Interviewer: The target is a Lactiplantibacillus plantarum transcription regulator of a multidrug-efflux transporter, possibly just one domain. Our binder is an antibody Fv, numbered sequentially along each chain.

Target: MTTDFSIGQLAQLFDIPVATLRYYDEIGLLTPARVNPHSHYRYYGTPQFERLSTIKYLRALGLPLATIADFLRPVNCPS

Starting Fv: VH: QVQLQQWGAGLLKPSETLSLTCGVYGESDGEPEWSWVRQPPGKRLEWIGEIDDTGYTYYHPSLKSRVTISLDMSKNQFSLNLTSVTAADTAVYFCARLPDYRSPGDYPWGQGTLVTVSS VL: DIQMTQSPSFVSASVGDRVTITCRASQGDLLVIAWYQQKPGKAPKLVIYATSKLQSGVPSRFSGSGSGTEFTLTISSLQPEDFATYYCQHAIDDVSFGQGTKLEIK

Predicted structure:
């Protein structure tokens, strides 16, 4: 996809640490659309952008990440 | 394997600017992303902020107004500037690579620089 | 914000002992933590990441576990080189560390 974001570009757009986006990937809250198998670089597309917007909004309302993860868990998402 | 080595002046007077540099040596897997962390004497580690290979920075909100982290890609170095120091900024400062589970490499820290701000 | 409180602040133990260090979160959330070992005058060294995964080059006597509000680092049989201060870390909103647990020789 020609509009894929690197982890740094996504972090810059949302004003969030790269370390926190890596943490979200580690816990399965926000996983990248693609990972380059050689460099291990993460790339994000529109669905991840929309999900992160929702995560940030709900965090600003004070919801715990565990609650947000349960709310956003799709039926087919690996967990 | 990647290694970090750091340098800079360790003795400052109040109101001066702390300036440290970290050199990155060797190869690492995953996105290049580097942090500065400090440890006041006898106290916990405090994360200062980070920089990635595009120059994007994020600073801890408590320090954001005084911190600048910069990257020099040509020298494979990144730096920390902390302005208007006080005695409360006395700490050992470390550059570090923090954990990322997608990259199987190591997560080195620099050797540390004690920065003392005279009262 | 989720605060991490380590207990005990100090552990006095002998070579060969089994030691458990605890990191407690102020509230339950989707927490995954790292553990670091720091010797005096040295930089911290990563021991455990992703709560329970052993970092490369770290002896198998180290293990991590936990979920929710409570996480533990266990050293099954203390060696002389294990006497150090241990810190937990998370990165939920920003990077944050516990206050440390100093492990001393008895």
């Amino acid at each position: 996809m020609t509009t894929d974001f690197s982890i740094g570009q996504l972090a810059q757009l949302f004003d969030i640490p790269v370390a926190t986006l890596r943490y979200y990937d580690e816990i399965g809250l926000l996983t990248p659309a693609r990972v380059n198998p050689h460099s291990h670089y993460r790339y994000y597309g529109t669905p991840q952008f929309e999900r992160l917007s929702t995560i940030k909004y709900l965090r600003a309302l004070g919801l715990p990440l565990a609650t947000i993860a349960d709310f956003l868990r799709p039926v087919n998402c690996p967990s | 394997q990647v290694q970090l080595q750091q340098w800079g002046a360790g003795l400052l007077k109040p109101s001066e600017t702390l300036s440290l540099t970290c050199g990155v040596y060797g190869e690492s897997d995953g996105e290049p992303e580097w942090s500065w962390v400090r440890q006041p004497p006898g106290k916990r580690l405090e994360w200062i902020g980070e920089i990635d290979d595009t120059g994007y920075t994020y600073y801890h909100p408590s320090l954001k107004s005084r911190v600048t982290i910069s990257l020099d890609m040509s020298k494979n170095q990144f730096s920390l500037n902390l302005t208007s120091v006080t005695a409360a900024d006395t700490a050992v400062y470390f550059c570090a690579r923090l954990p990322d589970y997608r990259s199987p490499g190591d997560y080195p820290w620099g050797q540390g620089t004690l920065v003392t701000v005279s009262s | 914000d989720i605060q991490m409180t380590q207990s005990p602040s100090f552990v006095s133990a002998s070579v060969g002992d089994r030691v458990t260090i605890t990191c407690r979160a102020s509230q339950g959330d989707l927490l995954v933590i790292a553990w670091y070992q720091q010797k005096p005058g040295k930089a911290p060294k990563l021991v455990i990441y992703a709560t329970s995964k052993l970092q490369s080059g770290v002896p198998s006597r180290f293990s991590g576990s936990g979920s929710g509000t409570e996480f533990t680092l266990t050293i099954s049989s203390l060696q002389p080189e294990d006497f150090a201060t241990y810190y937990c870390q998370h990165a939920i909103d920003d990077v944050s560390f516990g206050q440390g647990t100093k492990l001393e020789i008895k």

Where is the site?

Designer: It is largely helical, running from the target's S6 to E26 and taking in the strand at H40 to R42 and the stretch from R59 to A66. All structures and outcomes here are computed, and none has been measured.

Interviewer: How does heavy-chain E31K compare with its parent, the best design so far?

Designer: Its predicted affinity falls far short. E31, in CDR-H1, forms salt bridges with the target's R22 and R42 and rests against I7 and Y41. The mutant has no reliable pose, probably because lysine brings positive charge up to two arginines.

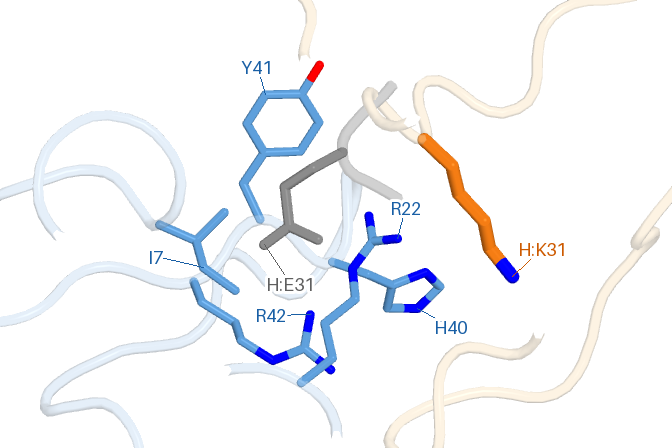
Heavy-chain E31K overlaid on the parent's pose near the target's R22 and R42, with the old side chain gray, the new orange and target residues blue. These views use one predicted model apiece and draw its polar contacts as dashes; some don't hold up in repeat predictions, and the text doesn't count them.

Interviewer: Is heavy-chain D100Y going to bind worse?

Designer: Yes, far worse, the predictions say. D100, in CDR-H3, pairs with the same two target arginines. Tyrosine is bulky and neutral, so it cannot replace those salt bridges, which may be why no convincing pose emerges.

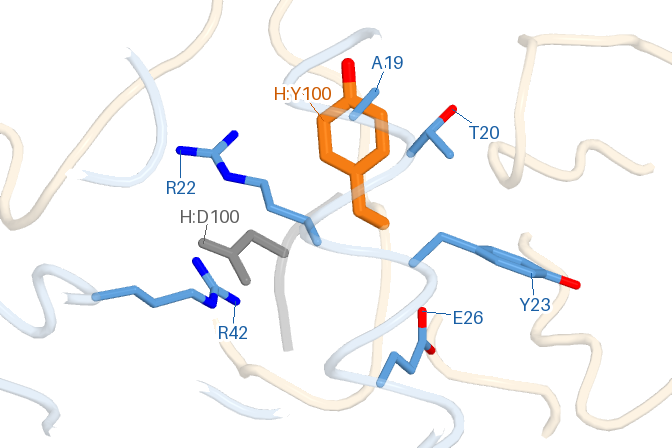
Heavy-chain D100Y overlaid on the parent's pose near the target's R22 and R42.

Interviewer: Would heavy-chain Y58I/Y101I with light-chain L31G bind more weakly or more strongly?

Designer: More strongly, by prediction, so this becomes the parent. Heavy-chain I58 keeps the target's P17 but trades D15 and I16 for A11, while I101 adds the target's Y23 to its E26 contact. Light-chain position 31 only grazes Y23 either way. The pose shifts: heavy-chain T57 gains hydrogen bonds to the target's Q12, while heavy-chain contacts from G30, P32 and W47 are lost. No single mutation can take the credit.

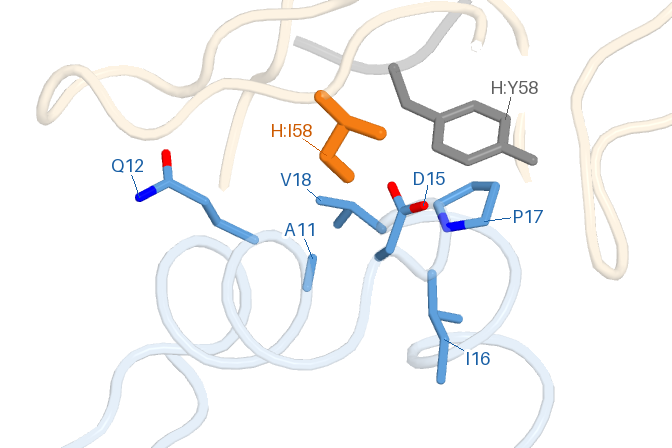
Heavy-chain Y58I beside the target's A11, D15, I16 and P17.

Interviewer: How does light-chain D94T compare?

Designer: It is predicted to fall far below the parent, with no dependable pose. D94, in CDR-L3, only brushes the target's P17, so contacts don't explain this. Its charge or its effect on loop shape may matter.

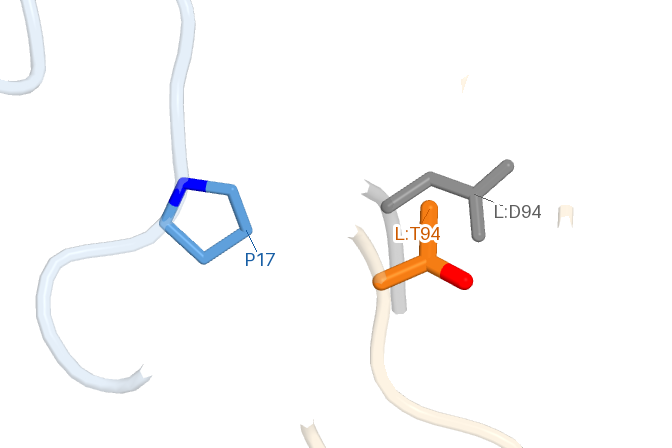
Light-chain D94T near the target's P17.

Interviewer: Does its neighbor, light-chain D93Y, bind worse?

Designer: Yes, much worse in the model. D93 makes a salt bridge with the target's R59 and a backbone hydrogen bond to T20. Tyrosine still lies against R59 but loses both bonds, suggesting that packing alone is a poor substitute here.

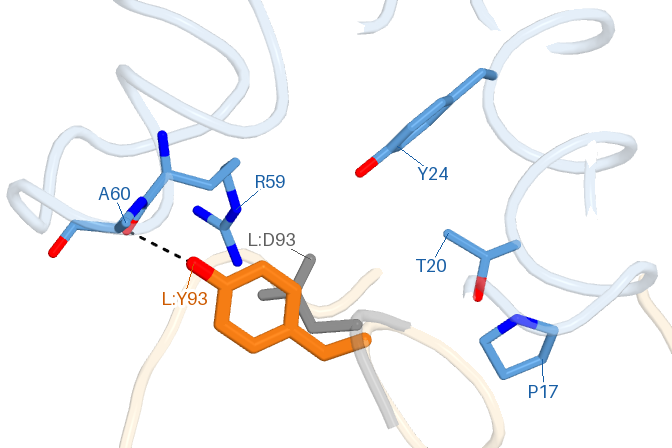
Light-chain D93Y with the target's T20 and R59.

Interviewer: Is light-chain D29E weaker or stronger?

Designer: Probably neither; predicted binding is roughly equal, and the parent stays. This CDR-L1 residue loses a backbone hydrogen bond to the target's R59 but still touches P64 and bonds to the L65 backbone. Either acid seems to fit.

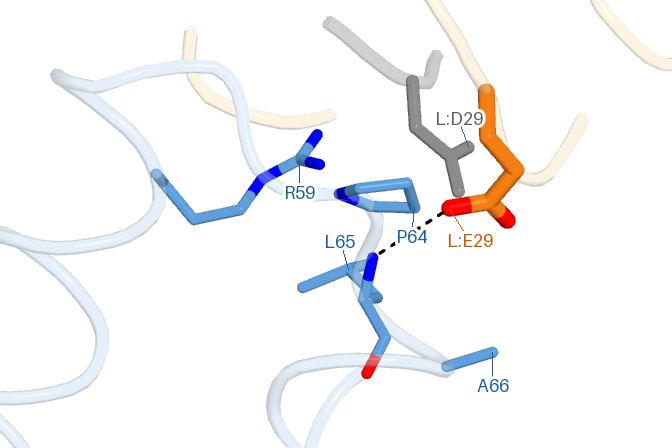
Light-chain D29E beside the target's R59, P64 and L65.

Interviewer: How does heavy-chain P104D measure up?

Designer: It outperforms the parent in predicted affinity and is carried forward. Neither side chain at this CDR-H3 position touches the target consistently, and a salt bridge from heavy-chain K64 to the target's D15 disappears, so contacts offer no explanation. Loop flexibility or added negative charge might contribute.

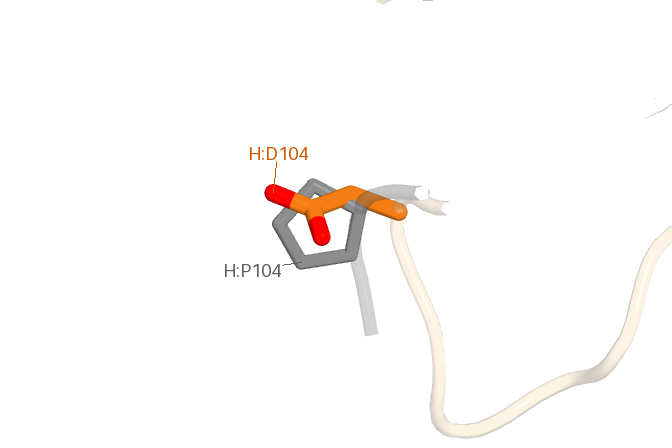
Heavy-chain P104D, with no target residue close enough to draw.

Interviewer: Will heavy-chain E33R/D53E/Y56F bind worse?

Designer: Yes, it is predicted to be far worse, with no trustworthy pose. In the parent, E33 pairs with the target's R22, D53 hydrogen-bonds to Y41, and Y56 to Q9. Arginine facing arginine is a plausible culprit, but lengthening the acid and removing the hydroxyl could also hurt.

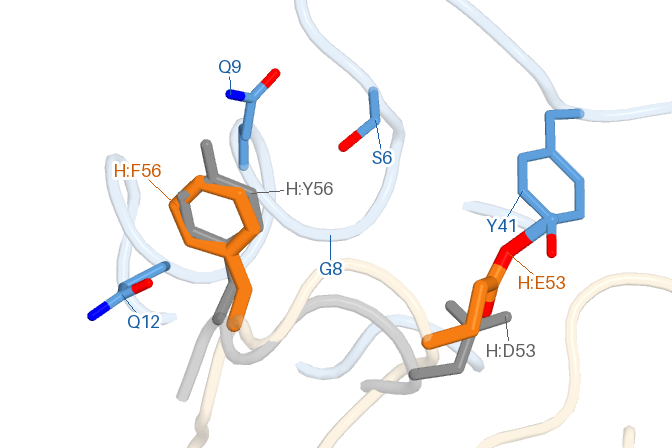
Heavy-chain Y56F and D53E near the target's Q9, Q12 and Y41.

Interviewer: Would heavy-chain T54E weaken or strengthen binding?

Designer: Most likely neither; the predictions are about level, so T54 stays. This CDR-H2 threonine has no lasting contact, whereas glutamate hydrogen-bonds to the target's S6. A bond at the rim may gain little over one to water.

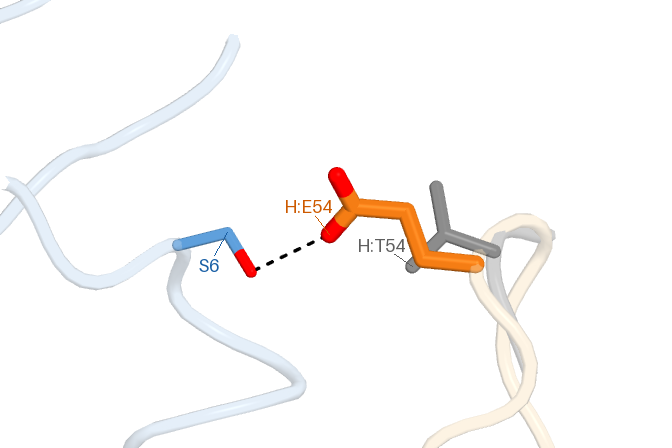
Heavy-chain T54E beside the target's S6.

Interviewer: How does heavy-chain Y56Q compare?

Designer: Its computed affinity falls short of the parent's. Both side chains lie along the target's G8, Q9 and Q12, and the hydrogen bond moves from Q9 to Q12. A broad, rigid ring presumably covers this helix better than flexible glutamine.

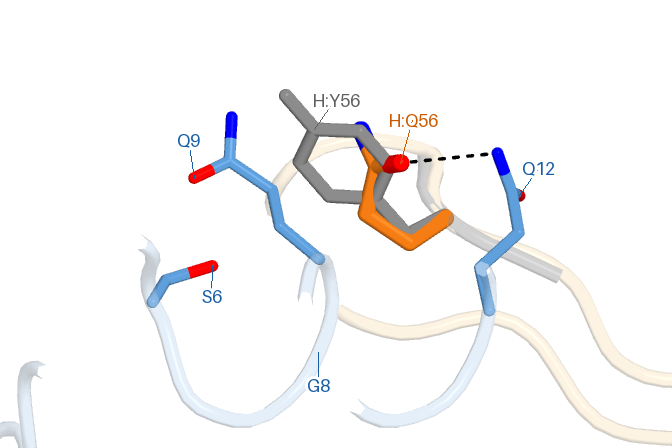
Heavy-chain Y56Q against the target's G8, Q9 and Q12.

Interviewer: Is heavy-chain P32I going to bind worse?

Designer: No, it is predicted to bind better, and it becomes the parent. Both residues make only glancing contact with the target's Y41. Heavy-chain K64 regains its salt bridge to the target's D15, while heavy-chain G30 loses a backbone hydrogen bond to the target's Y41. The benefit may be indirect, through the shape of CDR-H1.

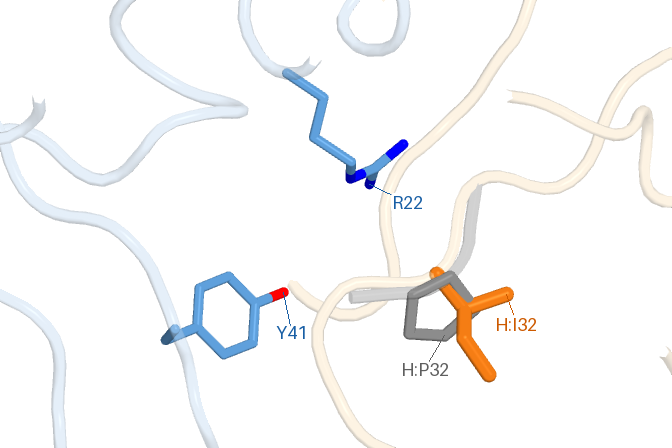
Heavy-chain P32I near the target's R22 and Y41.

Interviewer: Would heavy-chain Y56V/D100E with light-chain D94Y be weaker or stronger?

Designer: Far weaker by prediction, and the pose is uncertain. Valine removes the ring covering the target's Q9 and Q12, glutamate lengthens the acid paired with R22, and light-chain D94 is replaced again. All three positions were sensitive alone, so the blame can't be assigned.

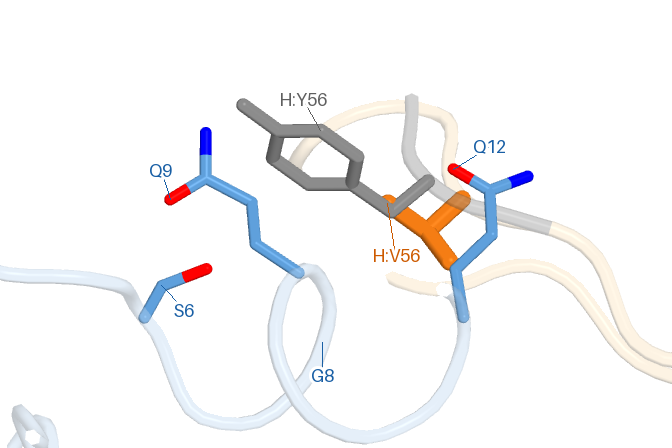
Heavy-chain Y56V near the target's G8, Q9 and Q12.

Interviewer: How does heavy-chain I58L compare?

Designer: It closely matches the parent in predicted affinity, so I58 stays. Isoleucine touches the target's A11, whereas leucine reaches D15, I16 and P17, and the heavy-chain K64 salt bridge is lost. Either aliphatic shape appears acceptable.

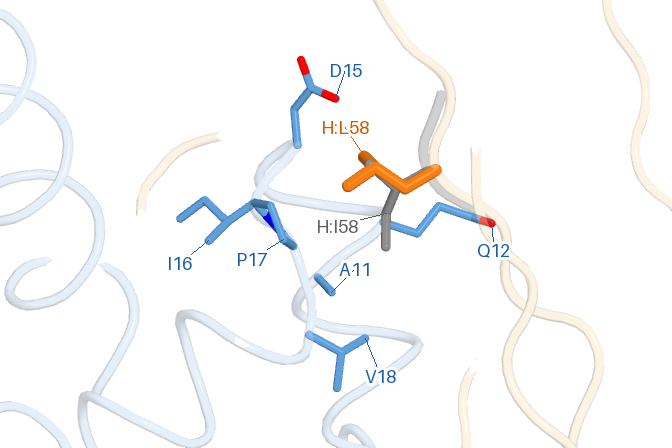
Heavy-chain I58L among the target's A11, D15, I16 and P17.

Interviewer: Does heavy-chain G30I/E50Q/R102W bind worse?

Designer: Yes, far worse, according to the model. I30 adds packing on the target's S39 and Y41, and W102 removes a positive charge near R22 while touching R22, Y23 and R42. However, Q50 loses glutamate's hydrogen bond to the target's V18 backbone, and light-chain D29 loses its bond to the target's L65. Those losses may outweigh the extra packing, though no mutation is isolated.

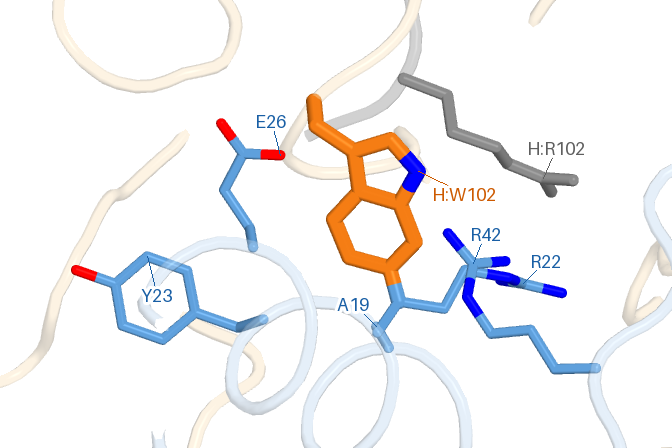
Heavy-chain R102W beside the target's R22, Y23 and R42.

Interviewer: Would heavy-chain E31D with light-chain D29N/G31D be weaker or stronger?

Designer: Weaker, the predictions suggest. Heavy-chain D31 keeps the salt bridges to the target's R22 and R42 but loses I7 and the bond to R42's backbone. Light-chain N29 gives up the target's R59 salt bridge and L65 contacts, while light-chain D31 picks up that bridge and packs against L65. Charge pairing survives, so reach and placement may matter too.

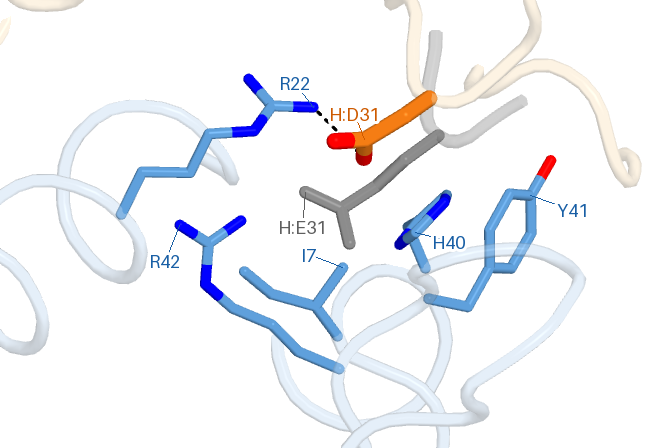
Heavy-chain E31D with the target's I7, R22, Y41 and R42.

Interviewer: Which design comes out best overall?

Designer: The one carrying heavy-chain P32I/Y58I/Y101I/P104D and light-chain L31G. It is predicted to bind far better than the start, with a confidently modelled interface.

Final Fv: VH: QVQLQQWGAGLLKPSETLSLTCGVYGESDGEIEWSWVRQPPGKRLEWIGEIDDTGYTIYHPSLKSRVTISLDMSKNQFSLNLTSVTAADTAVYFCARLPDIRSDGDYPWGQGTLVTVSS VL: DIQMTQSPSFVSASVGDRVTITCRASQGDLGVIAWYQQKPGKAPKLVIYATSKLQSGVPSRFSGSGSGTEFTLTISSLQPEDFATYYCQHAIDDVSFGQGTKLEIK

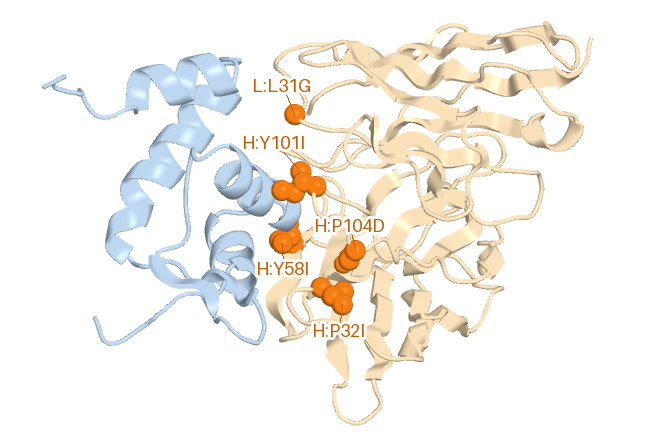
The final complex, with the target pale blue, the binder pale orange and side chains that differ from the start as orange spheres.

Interviewer: What does this target want from a binder?

Designer: The predictions favor well-placed acids facing its arginines: heavy-chain E31, E33 and D100 around the target's R22, with E31 also reaching R42, and light-chain D93 and D29 at the target's R59. Light-chain position 29 also accepts glutamate.

They favor tyrosine at heavy-chain 56 over the target's G8, Q9 and Q12, and accept isoleucine or leucine at heavy-chain 58. The best design also keeps heavy-chain E50 and D53 bonded to the target's V18 backbone and Y41, and heavy-chain I101 against the target's Y23. Heavy-chain I32 and D104 and light-chain D94 are preferred despite little direct contact.

The predictions argue against reversing charge near the target's R22 and R42, swapping the paired acids for aromatics, or assuming that an added contact means tighter binding.